# Fitting a Minibinder to Nitrospira CheY

The surface this binder covers belongs to CheY, a candidate response regulator from Nitrospira. It consists of a helix face, where leucines and a phenylalanine lie among charged residues, and a neighbouring loop that leads into another helix.

Target sequence: MTDATPAGKPTLLMAEDEEDTASLIRFLLERAGYHVVHASDGHQAQHLIDTLAPPSLVLLDIMLPHVSGLQLLPYIRNKTEWQRVPIIMLTADSSEHDIQQALATGANDYMVKPFNPRELTARLSRFLKVAA

Starting binder, 86 residues: SLPPGLYLVPVDVFDPAAGQPVRMTLFVVVDASGEITIDYAAQDARGEYVPVSLELLEAAERELEKRSGEAVELALAEVRELRRQR

Three binder strands and nearby loops meet this surface. Each candidate makes one replacement in the template, meaning the best design so far, and is compared with it. All structures and binding outcomes here are computational estimates, and none has been measured.

## 1. F27S

Is the F27S candidate predicted to lose or gain affinity relative to the template?

Result: It loses affinity. The binder's Phe27, on the second strand, rests against the target's Leu24 and Phe27. With serine, the binder cannot be placed reliably. A small polar side chain probably leaves this hydrophobic patch uncovered, and phenylalanine stays.

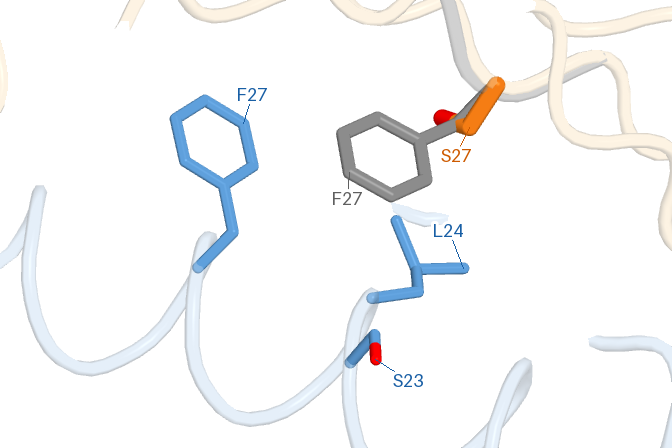
F27S, overlaid on the template's pose near target Ser23, Leu24 and Phe27, with the old side chain gray, the new one orange and target residues blue. The close-ups each come from a single predicted structure, whose polar contacts are dashed; only those that persist from model to model count as bonds in the text.

## 2. P4A

Is P4A expected to be a gain-of-affinity replacement?

Result: No, affinity is about unchanged. The binder's Pro4 sits in a loop and only grazes target Pro114, as does alanine. So marginal a contact seems to offer little to win or lose. The template keeps proline.

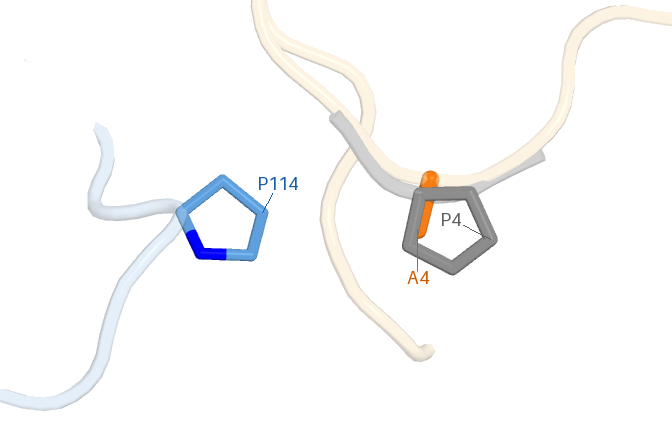
P4A beside target Pro114.

## 3. Y49M

What is your verdict on Y49M: tighter, looser or the same predicted binding?

Result: Looser. The binder's loop residue Tyr49 lies against target Phe27 and Glu30 and hydrogen-bonds to the glutamate. Methionine has neither the ring nor the hydroxyl, which may be why this candidate yields no dependable model of the complex. Tyrosine stays.

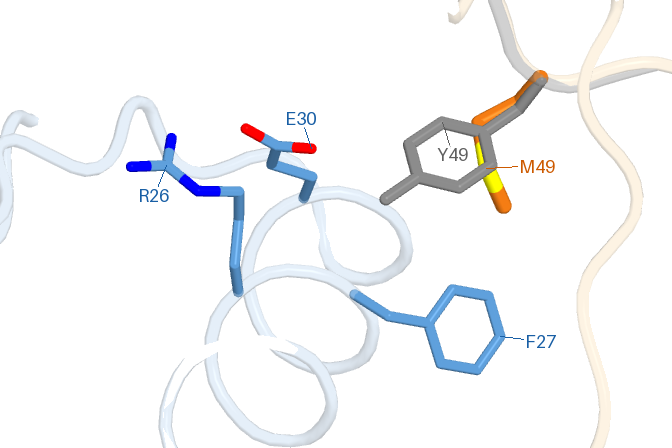
Y49M, overlaid on the template's pose, with target Arg26, Phe27 and Glu30.

## 4. A41T

Does A41T leave modelled binding unchanged?

Result: No, binding goes down. The binder's Ala41, in a loop, sets its methyl group against target Phe27. Threonine's branched, partly polar side chain may fit poorly beside that ring, although the candidate's placement is too uncertain to show it. Alanine is retained.

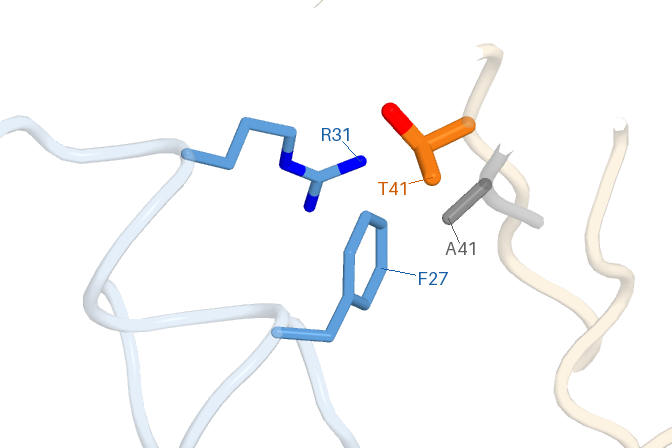
A41T with target Phe27 and Arg31.

## 5. A32R

Does the A32R candidate show enhanced predicted affinity over the template?

Result: Yes, greatly enhanced. The binder's loop residue Ala32 has no lasting contact with the target. Arginine reaches across to lie against target Val112 and hydrogen-bond to the backbone of target Ala92 and Lys113. Its long stem and hydrogen-donating tip appear to add an anchor that alanine is too short to provide. A32R is carried forward.

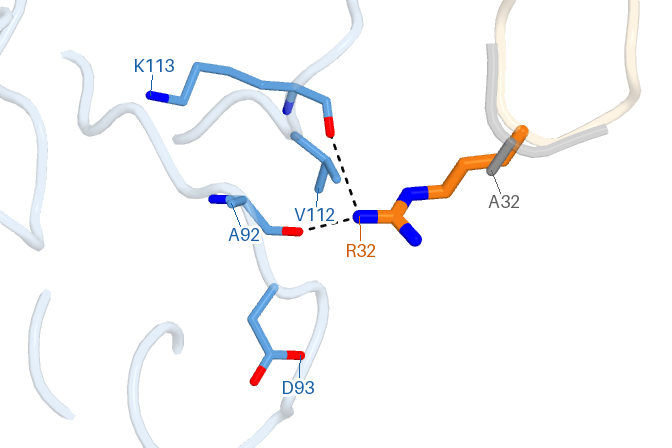
A32R with target Ala92, Asp93, Val112 and Lys113.

## 6. Y49N

Would you expect Y49N to weaken or strengthen the binder's grip?

Result: It weakens the predicted grip. Asparagine only brushes target Phe27 and gives up tyrosine's packing and hydrogen bond with target Glu30. It is probably too short and polar to stand in for the ring. The binder's Arg32 also loses its bond to target Lys113, and the template stands.

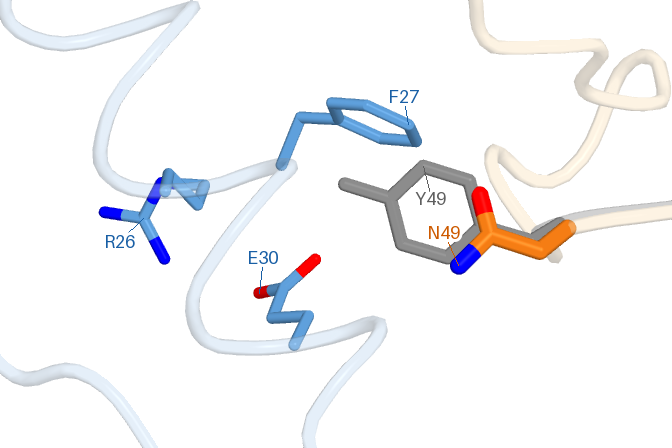
Y49N with target Arg26, Phe27 and Glu30.

## 7. Y49M

With Arg32 now in the template, does Y49M lose or gain predicted affinity?

Result: Neither. Methionine keeps contact with target Phe27, though the contacts with target Glu30 and the bond from binder Arg32 to target Lys113 disappear. Set beside asparagine, this suggests that covering the target's ring matters more than bonding to its glutamate. The same replacement hurts in candidate 3, so the arginine may make the interface more tolerant. Tyrosine remains.

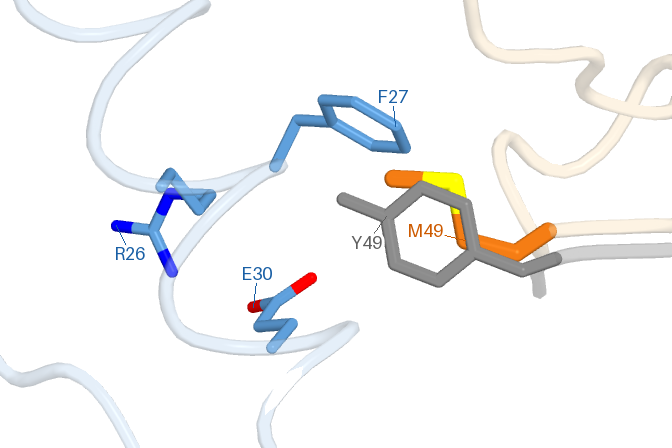
Y49M beside target Arg26, Phe27 and Glu30.

## 8. D39W

Does D39W bring a predicted gain in affinity?

Result: No, it reduces affinity. The binder's Asp39, on the third strand, touches target Phe27 and forms a salt bridge with target Arg31. Tryptophan spreads over the target's Phe27, Leu28, Arg31 and Pro117, but the bridge goes, as do both backbone bonds made by binder Arg32. Wider packing apparently cannot repay these losses, so aspartate stays.

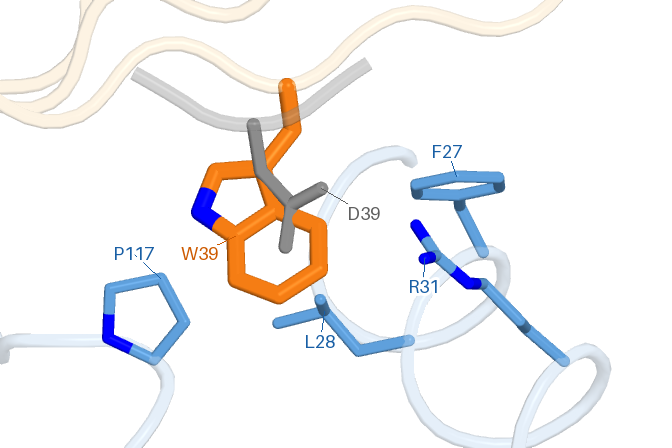
D39W with target Phe27, Leu28, Arg31 and Pro117.

## 9. R32M

Tighter, looser or the same: how does modelled binding respond to R32M?

Result: Looser. Methionine merely skims target Pro114, giving up arginine's contact with target Val112 and its bonds to target Ala92 and Lys113. A long side chain without hydrogen-bond donors seems insufficient in this loop. Arginine is kept.

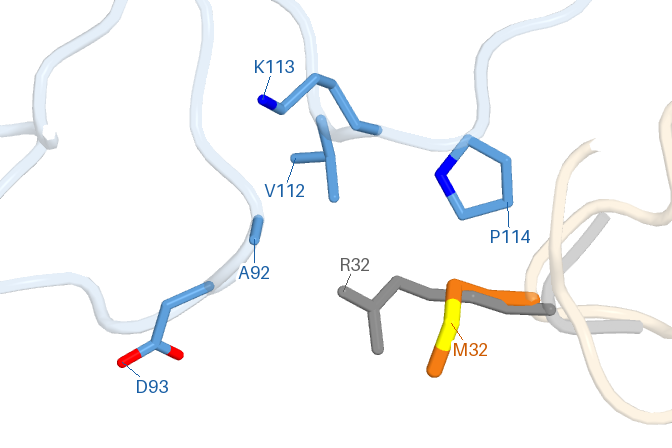
R32M with target Ala92, Asp93, Val112, Lys113 and Pro114.

## 10. G5M

Does G5M leave predicted binding unchanged?

Result: No, binding falls sharply. The binder's Gly5, on the first strand, lies just within reach of target Pro114. With methionine, no trustworthy arrangement of the complex emerges. A side chain here might crowd the target's loop or disturb the binder's own backbone. Glycine stays.

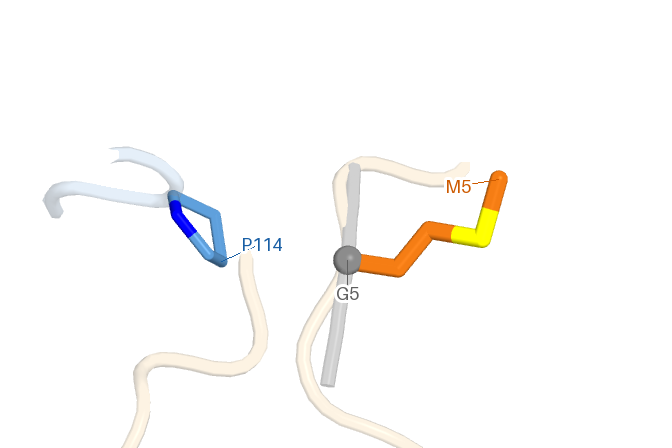
G5M beside target Pro114.

## 11. F14Y

Is computed affinity enhanced in the F14Y candidate?

Result: No, it is comparable. Neither ring makes a steady target contact from this first-strand position, and the template is unchanged. Notice that binder Arg32 loses its bonds to target Ala92 and Lys113 at no evident cost, a warning against reading too much into individual modelled hydrogen bonds.

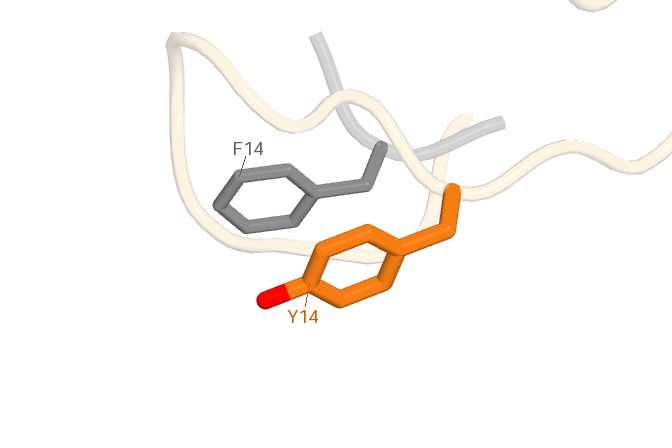
F14Y, with no target residue close enough to be drawn.

## 12. V29M

Can you tell whether V29M weakens or strengthens the modelled grip?

Result: It weakens it. The binder's Val29, on the second strand, lightly touches target Leu24 and the stretch from Pro114 to Pro117. Methionine presses more firmly on target Leu24 and Pro117, while binder Arg32 loses its bond to target Lys113. These contacts do not clearly explain the drop, though compact, branched valine may suit the strand better. Valine is retained.

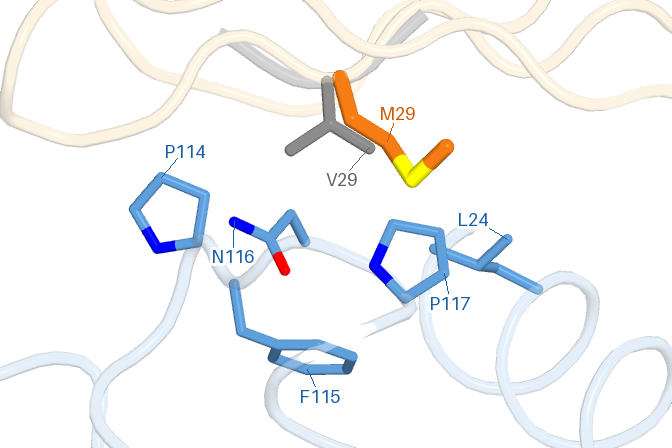
V29M with target Leu24, Pro114, Phe115, Asn116 and Pro117.

## 13. R32L

Does the R32L candidate lose or gain computed affinity against the template?

Result: It loses affinity. Leucine settles on target Pro114 in place of arginine's contacts with target Ala92, Val112 and Lys113. Alanine, methionine and leucine all trail arginine, suggesting that this site rewards reach combined with a polar tip. Arginine stays.

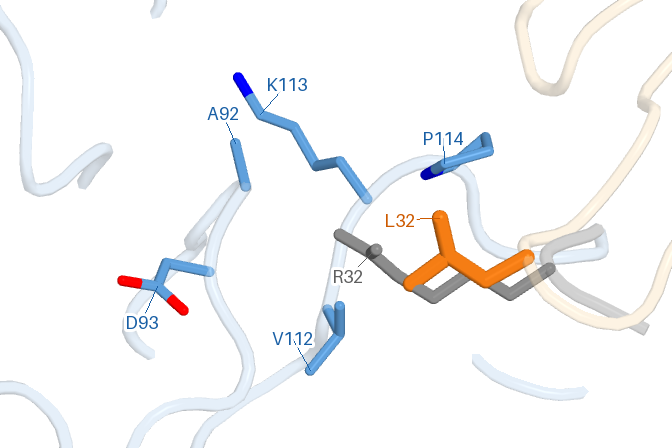
R32L with target Ala92, Asp93, Val112, Lys113 and Pro114.

## 14. G5R

Is G5R predicted to be a gain-of-affinity replacement?

Result: No, it lowers affinity. Like glycine, arginine only grazes target Pro114, and binder Val29 even gains packing against target Pro117, so the contacts leave the loss unexplained. Since methionine also fares badly, the position may have little room for a long side chain. Glycine remains.

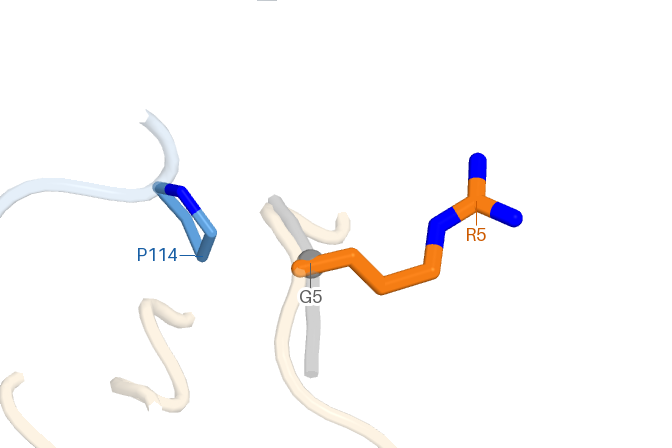
G5R beside target Pro114.

## 15. D39E

What is your verdict on D39E: is binding expected to be tighter, looser or the same?

Result: Tighter. Glutamate preserves the salt bridge with target Arg31 and trades aspartate's contact with target Phe27 for the target's Leu24, Leu28 and Pro117. One extra methylene plausibly improves packing without sacrificing charge. Elsewhere, binder Pro4 and Val29 settle against target Pro114 and Pro117 respectively, and binder Thr37 hydrogen-bonds to target Asn116. D39E joins the template.

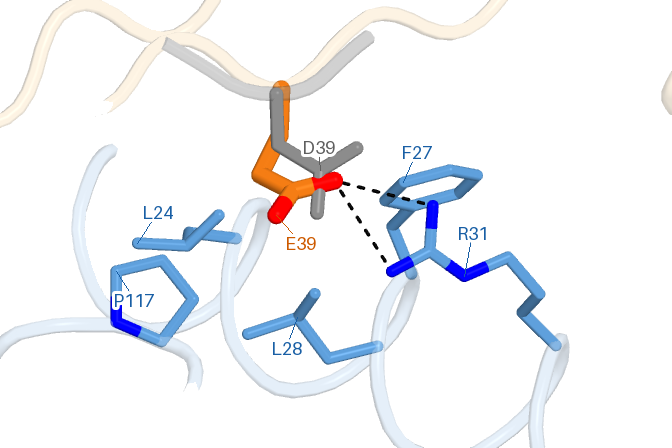
D39E with target Leu24, Phe27, Leu28, Arg31 and Pro117.

## 16. E35D

Does E35D leave computed binding unchanged?

Result: Yes, essentially unchanged. The binder's Glu35, on the third strand, forms a salt bridge with target Arg118, whereas the shorter aspartate holds no steady contact. This bridge seems dispensable, perhaps because water competes for charges at the rim of an interface. Glutamate is kept.

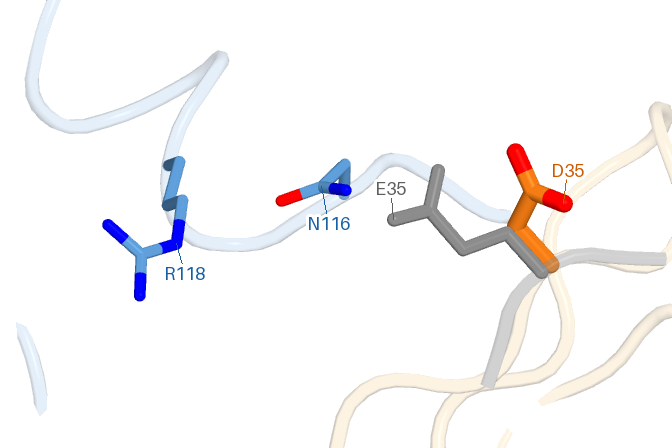
E35D with target Asn116 and Arg118.

## 17. E39F

Does E39F enhance predicted affinity over the template?

Result: No, it is greatly diminished. Phenylalanine still meets target Leu28 and Pro117 but loses the contact with target Leu24 and the salt bridge with target Arg31. The bridge from binder Glu35 to target Arg118 also goes. As with tryptophan, an aromatic ring appears a poor exchange for the negative charge here, so glutamate stays.

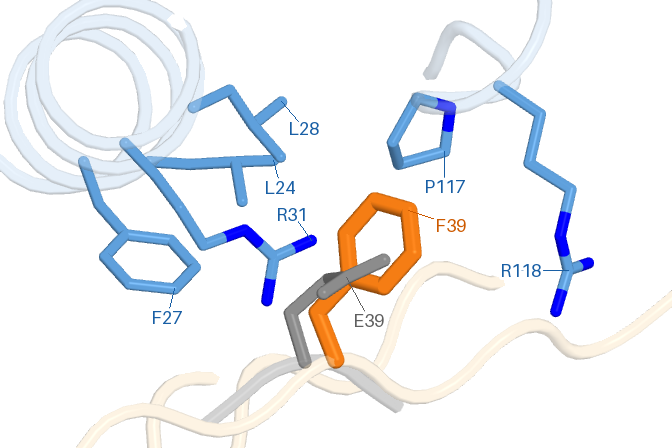
E39F with target Leu24, Phe27, Leu28, Arg31, Pro117 and Arg118.

## 18. A41P

Would you say A41P weakens or strengthens the predicted grip?

Result: It strengthens it. Proline rests on target Phe27, as alanine does. That target ring gains contact with binder Glu39 and loses contact with the binder's Phe27. The exchange alone does not explain the gain, but proline may stiffen the loop in a suitable shape while avoiding threonine's hydroxyl. A41P is carried forward.

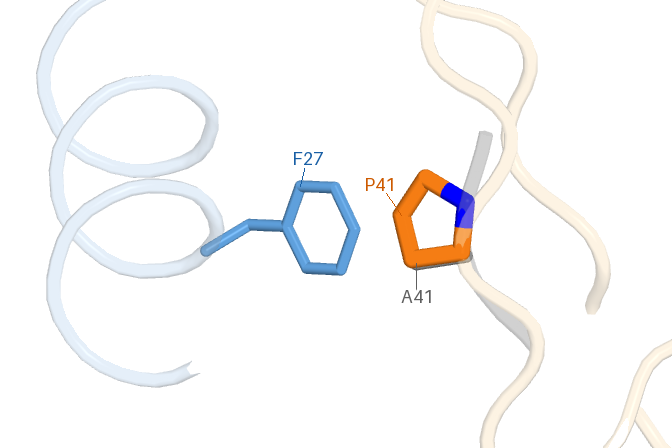
A41P beside target Phe27.

## The final design

The best design overall is A32R/D39E/A41P. It is predicted to bind far better than the starting design, and its interface is modelled with confidence.

Final sequence: SLPPGLYLVPVDVFDPAAGQPVRMTLFVVVDRSGEITIEYPAQDARGEYVPVSLELLEAAERELEKRSGEAVELALAEVRELRRQR

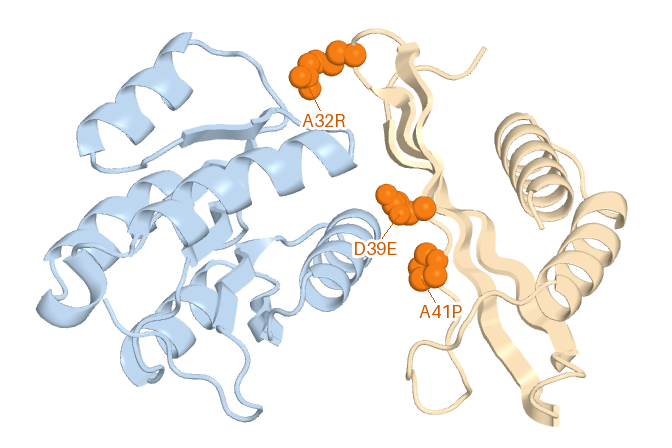
The whole final complex, with the target pale blue, the binder pale orange and the A32R/D39E/A41P side chains as orange spheres.

## What this target wants from a binder

The predictions favor nonpolar cover for the target's helix face. Binder Leu6 and Phe27 lie over target Leu24, with binder Leu8 alongside at target Asp20. Binder Pro41 and Tyr49 cover target Phe27, while the compact Val29 and Thr37 of the binder meet target Pro117. Tyrosine is the safest choice tried at position 49, where methionine matches it only with Arg32 present.

They also favor two charged binder residues that both pack and bond. Glu39 pairs with target Arg31 while lying against its hydrophobic neighbours. Arg32 rests on target Val112 and donates hydrogen bonds to nearby backbone. Its exact partner varies between models and is Val112 itself in the final one.

On the binder, the predictions argue against small polar replacements at positions 27, 41 and 49, long side chains at 5 and 29, nonpolar ones at 32 and aromatic ones at 39. Touching more of the target is not enough, and each side chain appears to need the size and chemistry of the patch it faces.